# An antibody interface with a carboxymuconolactone decarboxylase family protein

The target was a carboxymuconolactone decarboxylase family protein from Roseovarius indicus.

Target sequence: MSEKHDAGMAVRRRVLGEAHVDRAEAAKTPLDAPFQEMITEGAWGTVWASDAISLRERSMLTLALLAATGNFEEIPMHIRATARTGASARDVAEAFQHVAV

Starting antibody Fv, numbered sequentially along each chain: VH: QVQLQQPGAELVRPGASVKLSCKASGYTLEEAYINWFKQRPDQGLEWIGRIILEYGVAHYNQKFKDKAILTVDRSSSTAYMQLSSLTSEDSAVYYCTRTGSYEFPSFPFGYWGQGTSVTVSS VL: DVVMTQTPLSLPVSLGDQASISCRSSQTLLHFFFGNNLHWYLQKPGQSPKLLIYKVSNRLSGVPDRFSGSGSGTDFTLKISRVEAEDLGVYFCSQNLGRTPTFGGGTKLEIK

A model of the two together, with the target as the first chain:
Amino acid sequence: MSEKHDAGMAVRRRVLGEAHVDRAEAAKTPLDAPFQEMITEGAWGTVWASDAISLRERSMLTLALLAATGNFEEIPMHIRATARTGASARDVAEAFQHVAV
Amino acid sequence: QVQLQQPGAELVRPGASVKLSCKASGYTLEEAYINWFKQRPDQGLEWIGRIILEYGVAHYNQKFKDKAILTVDRSSSTAYMQLSSLTSEDSAVYYCTRTGSYEFPSFPFGYWGQGTSVTVSS
Amino acid sequence: DVVMTQTPLSLPVSLGDQASISCRSSQTLLHFFFGNNLHWYLQKPGQSPKLLIYKVSNRLSGVPDRFSGSGSGTDFTLKISRVEAEDLGVYFCSQNLGRTPTFGGGTKLEIK
């Protein structure tokens, strides 16, 4: 397994939670596998694994982007993730205020 | 192993509503997107929207936001699409699809239901 | 929305011929991280679409190597080197970058 895969899996579990990742991996089909690997290495192992900004800041940015693009279906997962990333209720409210302006 | 079961046909009157079902079985009942498509005979596939079974939250194509309502019943692993105020333009085959992890929705569509043929007839 | 334009709309062939189907997108499909997000599907009469090729050139397991995809950016091609009866049907190109997925209008591959 690649270094990006391992780093990606580690941060994916830290952000989304072990139980979520375990269910997702158990539900992964052979057709899903190459696409999940792209996400694990790219989104998680390249973007989220970077320490240039904190996981808290990444949660705030993600929630704002999901709201601004109308991807409301993904917001509940990322709200739950704030318990692990450290984004407070105030942080989330501030992020959404930026979407409104 | 992933299977999506749709009823074969629905015949409905103009102005009525219809609720189409998509029953998922196999791997990934709660950890996936269910997408819906419309296909008319001489036209390509149009994306209607998608829903995450775990959360029941939907994202709609703007074109269909006043036509379709997507819901889920987690206990039966069934997604639904209600089409309202039916006209002849709604006569089409409607497909559901399943894509993998709902962390990112950019998977190609690998698992398709058989499609439900909706006929709107006066 | 990204408009996908396929040519030709109908492609009559004899068995054993080479077939070539073009797909053009109204904007680039190249993602700086995920690559070109162009996929090909085959729909046989009375069936739902089936994924053949993903990300331009990657064949799914079980898809014969007589199928090949190429292209980048906005211009893409599916080639079938020797058409067999099982290849007949309607071919669609598609993009899905996580917003509104769109499909081409289809190319019907049929016997002369």

All structures and binding outcomes here were computed, not measured.

## Around target Phe35

The first variant, light p.Tyr54Lys + light p.Leu60Gly, changed residues that rested against target Phe35 and Leu31, respectively. Predicted binding was greatly reduced, and no reliable pose emerged. A charged lysine and a glycine probably covered this hydrophobic patch poorly.

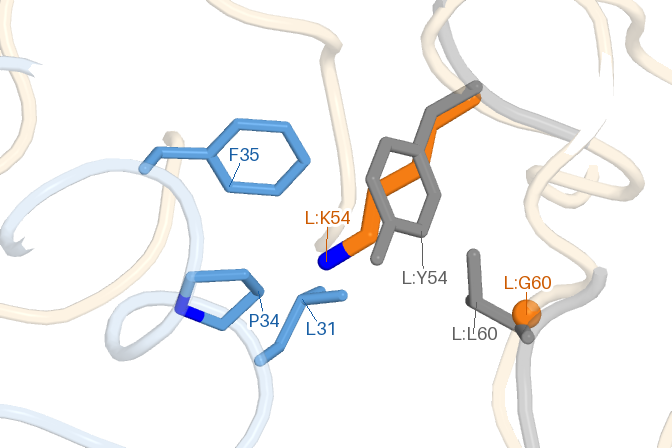
Light p.Tyr54Lys + light p.Leu60Gly near target Leu31, Pro34 and Phe35, with old side chains gray, new ones orange and target residues blue. Here and below, any dashes link polar atoms that lie close in one sampled model; only those that persist from model to model count as bonds in the text.

Heavy p.Pro105His + heavy p.Gly110Leu + light p.Tyr54Asp replaced two residues that grazed target Glu74 and Leu31, along with the same tyrosine. The modelled interface deteriorated sharply, leaving the pose uncertain. Burying aspartate against target Phe35 may have been costly, as may the added heavy-chain bulk.

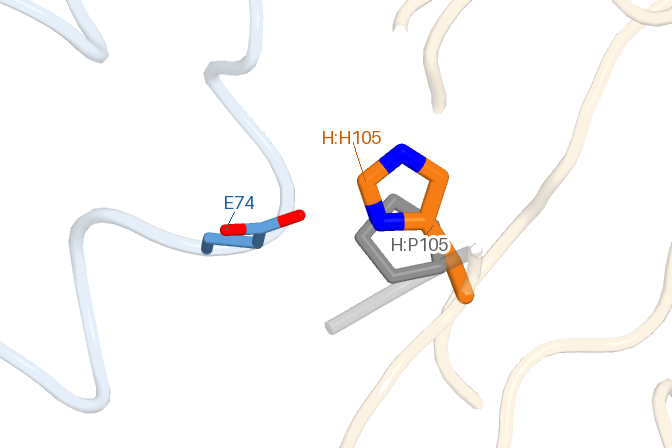
Heavy p.Pro105His beside target Glu74.

Heavy p.Phe107Thr + light p.Tyr54Arg removed two rings from target Phe35, the heavy-chain one also touching target Asp32 and Ile39. This was a far poorer predicted binder, with no dependable pose. Polar replacements likely could not reproduce the aromatic packing.

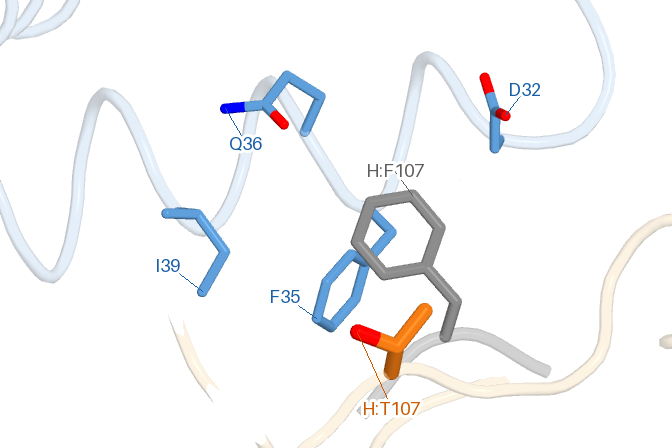
Heavy p.Phe107Thr with target Asp32, Phe35 and Ile39.

## Heavy CDR2 and CDR3

Heavy p.Arg50Ile + heavy p.Tyr55Met replaced an arginine salt-bridged to target Glu73 and a ring lying across target Pro76, Met77 and Arg80. Predicted binding was much reduced. The complex could not be placed reliably, and the lost charge pair, the lost ring or both could have been responsible.

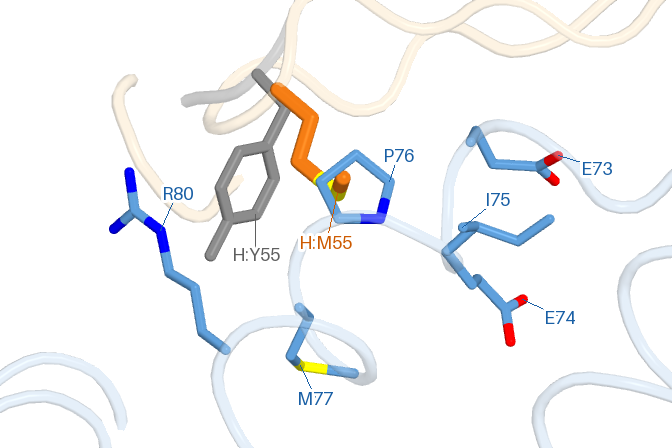
Heavy p.Tyr55Met with target Pro76, Met77 and Arg80.

In heavy p.Arg98Asn + heavy p.Tyr102Gln, the arginine had paired with target Asp32, while the tyrosine had touched target Met77 and hydrogen-bonded to target His20. The modelled interface deteriorated severely. No clear pose remained, perhaps because the smaller amides supplied neither charge nor a broad packing face.

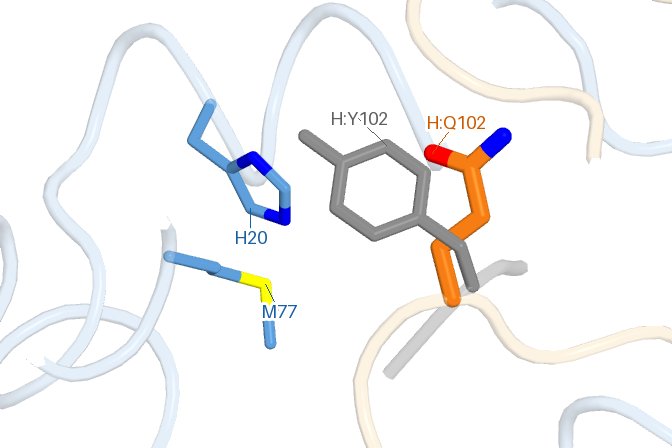
Heavy p.Tyr102Gln near target His20 and Met77.

Next came heavy p.Glu103Asn + heavy p.Phe107Glu. The original glutamate had a salt bridge to target Arg12 and hydrogen bonds to target His20 and Trp44; the phenylalanine met target Asp32, Phe35 and Ile39. The result was a much poorer predicted binder of uncertain pose. Plausibly, the edits took an acid from a site suited to it and put one beside a like charge.

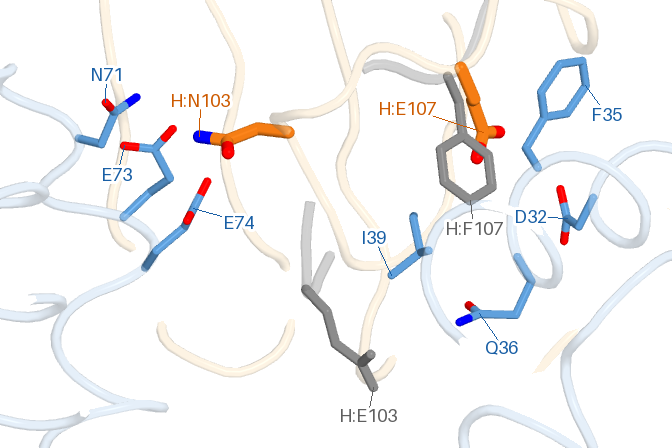
Heavy p.Glu103Asn + heavy p.Phe107Glu with target Asp32, Phe35, Ile39 and Glu74.

Heavy p.Val57Lys + heavy p.Pro108Met altered a valine against target Phe72 and Glu73 and a proline against target Phe35. Predicted binding was sharply reduced, with no trustworthy structure to inspect. Longer side chains may have fitted badly, or CDR3 may have needed proline's rigidity.

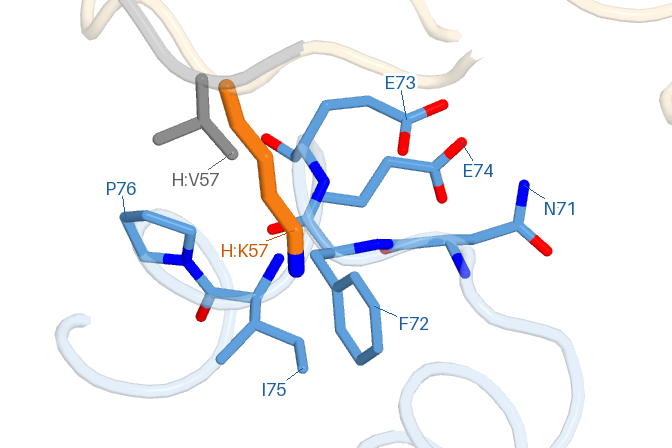
Heavy p.Val57Lys near target Phe72 and Glu73.

Heavy p.Glu54Gly + heavy p.Tyr55Ile removed an acid bridging target Arg23 and Arg80 and the ring over target Pro76. Predicted binding was reduced, though less drastically than in the preceding variants. The pose was unresolved, so lost charge pairing and packing were only possible explanations.

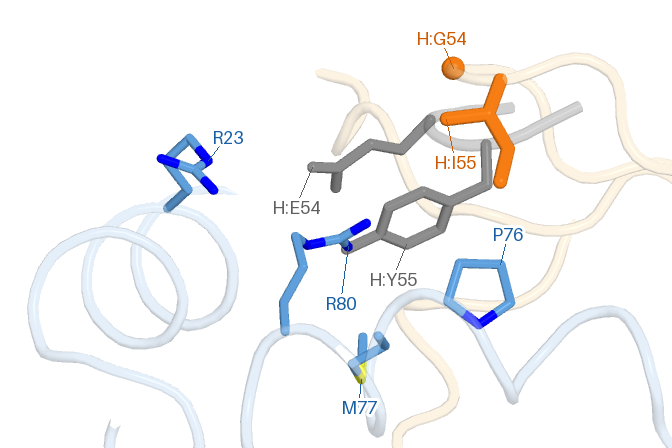
Heavy p.Glu54Gly + heavy p.Tyr55Ile with target Arg23, Pro76 and Arg80.

Heavy p.His59Thr + heavy p.Phe107Leu changed a histidine that touched target Gly70 and Glu73 and hydrogen-bonded to target Asn71, plus the ring at target Phe35. The modelled interface deteriorated. Threonine found hydrogen bonds to target Gly70, Phe72 and Glu73, but leucine kept only target Phe35. Heavy Glu54 also lost target Arg80, and heavy Tyr102 lost target His20. The new bonds apparently did not cover these losses.

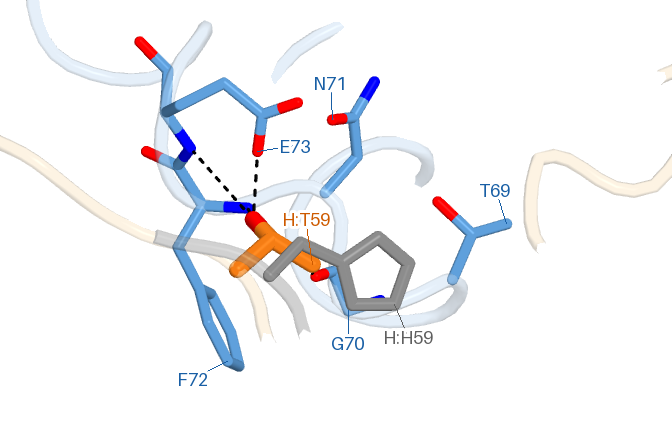
Heavy p.His59Thr beside target Gly70, Asn71, Phe72 and Glu73.

Heavy p.Arg50Tyr + heavy p.Tyr55Leu + heavy p.Pro108Leu revisited partners of target Glu73, Pro76 and Phe35, respectively. It was a far poorer predicted binder and lacked a credible pose. Hydrophobic bulk alone seemed a weak substitute for the original charge and shapes. The starting design remained the running best.

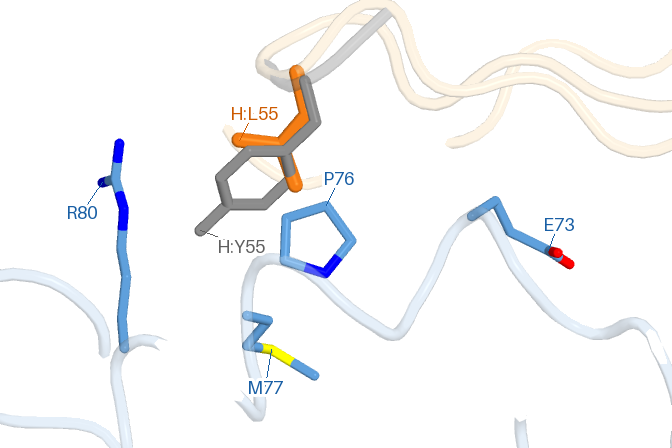
Heavy p.Tyr55Leu with target Pro76, Met77 and Arg80.

## The CDR1 loops and heavy CDR3

Heavy p.Glu31Asn + heavy p.Ala32Arg + light p.Phe33Ile replaced a glutamate paired with target Arg23, an alanine without a steady partner and a ring on target Gly42. Predicted binding was improved, and all three edits entered the running best.

Heavy Asn31 hydrogen-bonded to target His20, heavy Arg32 formed a salt bridge with target Asp32, and light Ile33 touched target Gly42 and Thr46. Heavy Glu30 took over pairing with target Arg23, although some polar contacts elsewhere disappeared. Giving an idle position a complementary charge probably helped, but that edit was not tested alone.

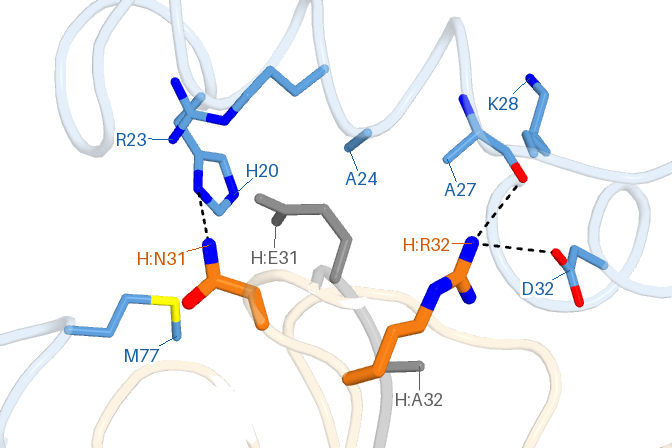
Heavy p.Glu31Asn + heavy p.Ala32Arg with target His20, Arg23 and Asp32.

On this background, heavy p.Tyr102Leu + heavy p.Pro105Lys changed a tyrosine now against target Ala24, Ala27 and Gln36, and a proline against target Glu74. The modelled interface deteriorated greatly. Lysine made a salt bridge to that glutamate, but leucine only brushed the target, and heavy Asn31, Val57 and His59 lost packing contacts. The added charge pair seemingly could not offset a looser fit.

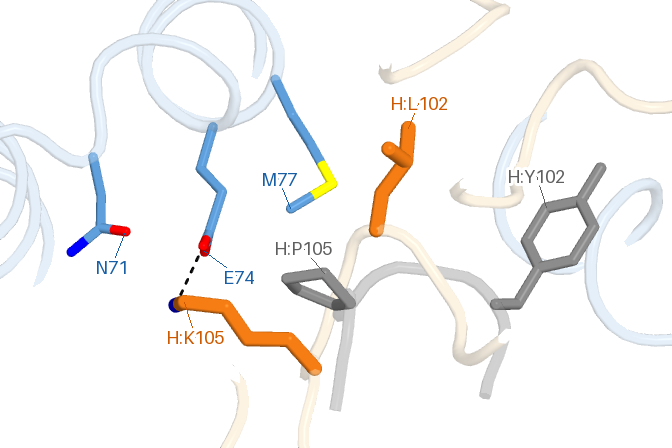
Heavy p.Tyr102Leu + heavy p.Pro105Lys near target Asn71, Glu74 and Met77.

Heavy p.Ile52Ala + heavy p.Tyr102Arg + heavy p.Phe107Met edited an isoleucine on target Glu73, the same tyrosine, and a ring now on target Met38 and Ile39. Predicted binding was strongly reduced, and the pose became unclear. Removing two CDR3 rings while shrinking a CDR2 contact likely cost too much packing.

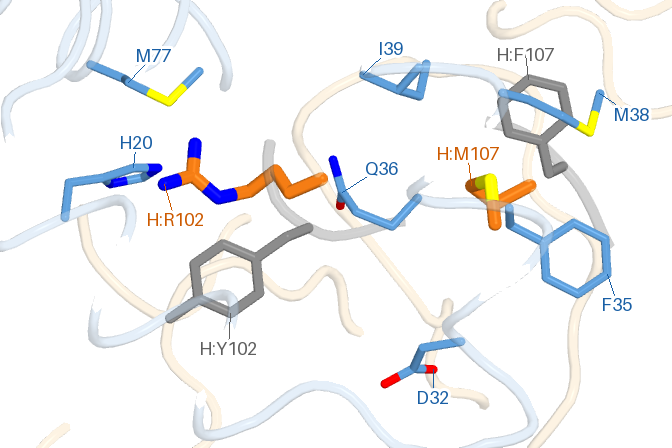
Heavy p.Tyr102Arg + heavy p.Phe107Met with target Gln36, Met38 and Ile39.

Heavy p.Tyr102Arg + heavy p.Phe107Tyr changed those two rings again, this time keeping the second aromatic. It was a much poorer predicted binder. The new tyrosine lay against target Phe35 and Ile39, whereas arginine made only glancing contact and heavy Asn31 lost target His20. This suggested that heavy position 102 preferred its ring, though the added hydroxyl at heavy 107 could also have mattered.

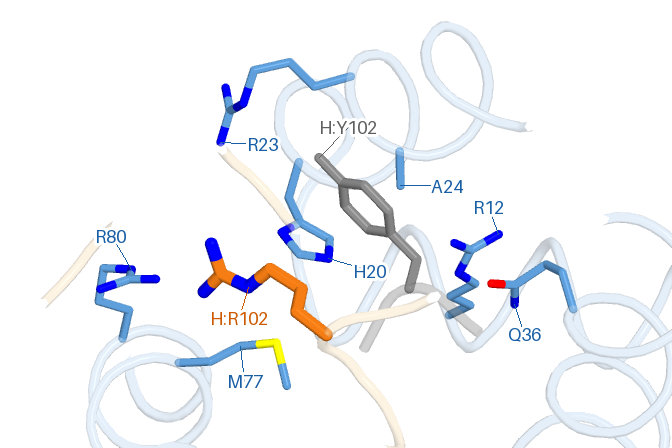
Heavy p.Tyr102Arg with target His20, Ala24, Gln36 and Met77.

## Around target Arg23 and Asp32

Heavy p.Glu30Asp + light p.Gly98Leu shortened the acid paired with target Arg23 and enlarged a residue with no lasting target contact. The modelled interface improved, and both edits were carried forward. Aspartate kept the salt bridge, leucine found no steady partner, and heavy Glu103 regained its hydrogen bond to target Trp44. Contacts at the edited positions did not explain the gain.

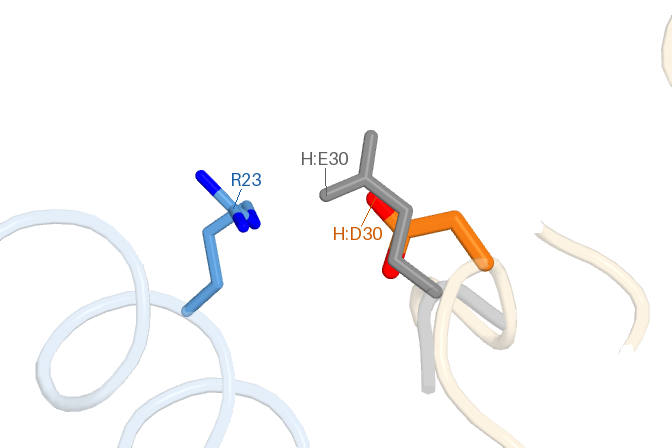
Heavy p.Glu30Asp beside target Arg23.

Heavy p.Arg98Thr + heavy p.Tyr111Pro replaced an arginine paired with target Asp32 and a tyrosine that hydrogen-bonded to target Thr29 and leaned on target Leu31. Predicted binding was greatly reduced. Threonine made no stable contact, proline just grazed target Leu31, and heavy Asp30 lost its salt bridge. Gains elsewhere, including light Arg99 reaching target Thr69, apparently fell short of compensating.

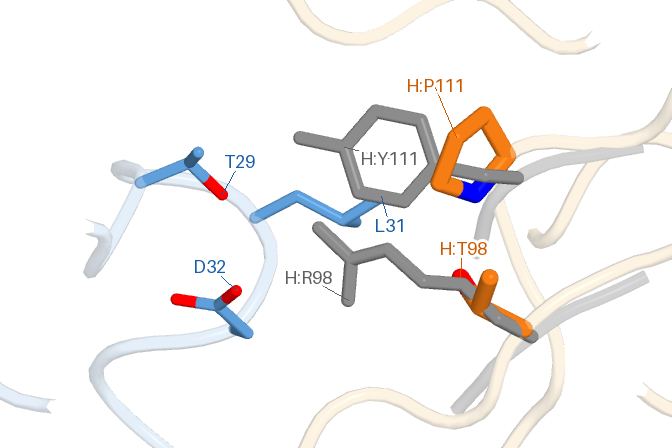
Heavy p.Arg98Thr + heavy p.Tyr111Pro with target Thr29, Leu31 and Asp32.

## Along target Glu73 to His78

Heavy p.Tyr33Gly + light p.Phe32Ile removed one ring lying against target Glu73 and Glu74 and another without a regular target partner. This was a better predicted binder and became the running best.

The pose shifted. The backbone of heavy Gly33 hydrogen-bonded to target Glu73, and heavy Arg32 formed salt bridges with target Glu73 and Glu74, while heavy CDR1 gave up bonds to target His20, Arg23 and Ala27. Removing the tyrosine may have let arginine reach the acidic pair, although the light-chain edit could have contributed.

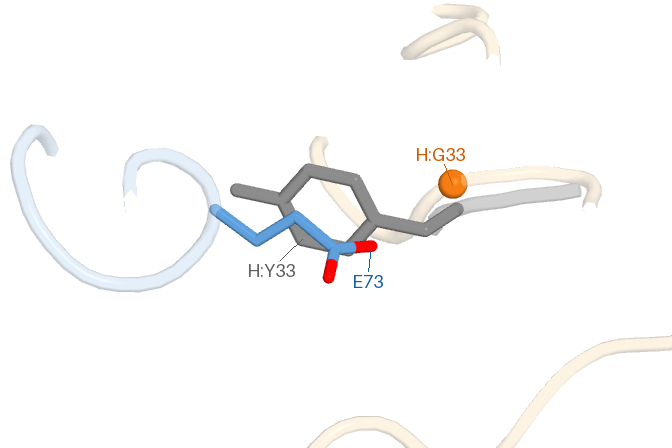
Heavy p.Tyr33Gly beside target Glu73.

Heavy p.Glu103Arg + heavy p.Pro108Leu + light p.Tyr54Ile reversed the charge of a residue bonded to target Arg12, His20, Trp44 and His78, and changed two partners of target Phe35. The modelled interface deteriorated severely, with no convincing pose. Repulsion from target Arg12 was a likely contributor, alongside disturbed hydrophobic packing.

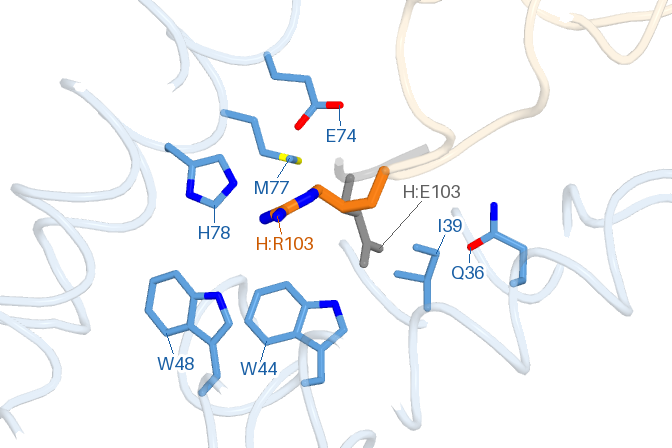
Heavy p.Glu103Arg with target Trp44, Met77 and His78.

## The whole interface

The overall best was a far better predicted binder than the start, with a confidently modelled interface. It carried heavy p.Glu30Asp + heavy p.Glu31Asn + heavy p.Ala32Arg + heavy p.Tyr33Gly + light p.Phe32Ile + light p.Phe33Ile + light p.Gly98Leu.

Final sequence: VH: QVQLQQPGAELVRPGASVKLSCKASGYTLDNRGINWFKQRPDQGLEWIGRIILEYGVAHYNQKFKDKAILTVDRSSSTAYMQLSSLTSEDSAVYYCTRTGSYEFPSFPFGYWGQGTSVTVSS VL: DVVMTQTPLSLPVSLGDQASISCRSSQTLLHIIFGNNLHWYLQKPGQSPKLLIYKVSNRLSGVPDRFSGSGSGTDFTLKISRVEAEDLGVYFCSQNLLRTPTFGGGTKLEIK

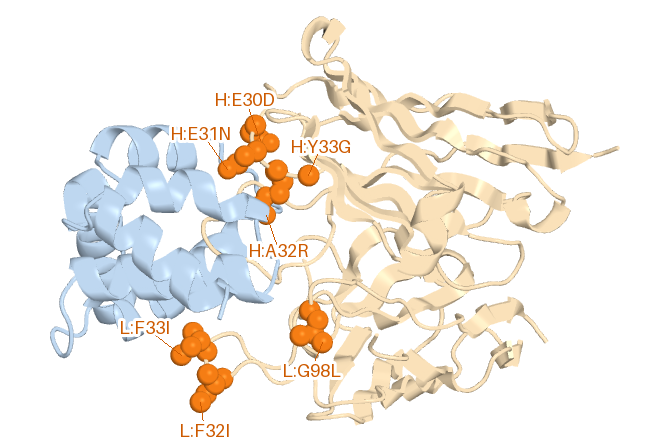
The final complex, with the target pale blue, the binder pale orange and side chains that differ from the start as orange spheres.

The predictions favored aromatic and hydrophobic cover for target Leu31, Phe35, Met38 and Ile39, supplied by heavy Tyr102, Phe107, Pro108 and Tyr111 and light Phe34, Tyr54 and Leu60. They also favored an acid at heavy 103, facing target Arg12, His20 and Trp44. Beside it, heavy Phe104 nestled against target Trp44 and Trp48, though it was never varied.

At target Glu73 and Glu74, the preferred arrangement was arginine at heavy 32, flanked by a small polar residue and glycine. Heavy Ile52 and Tyr55 added packing along that helix.

The predictions disfavored charged replacements around target Phe35, loss of the rings at heavy 55, 102 and 107 or light 54, replacement of heavy Pro108, and removal of the charge at heavy 103. Because every variant combined edits, these preferences were firmer for patches than for single residues. Overall, they favored preserving heavy CDR3 while tuning charge and size in heavy CDR1.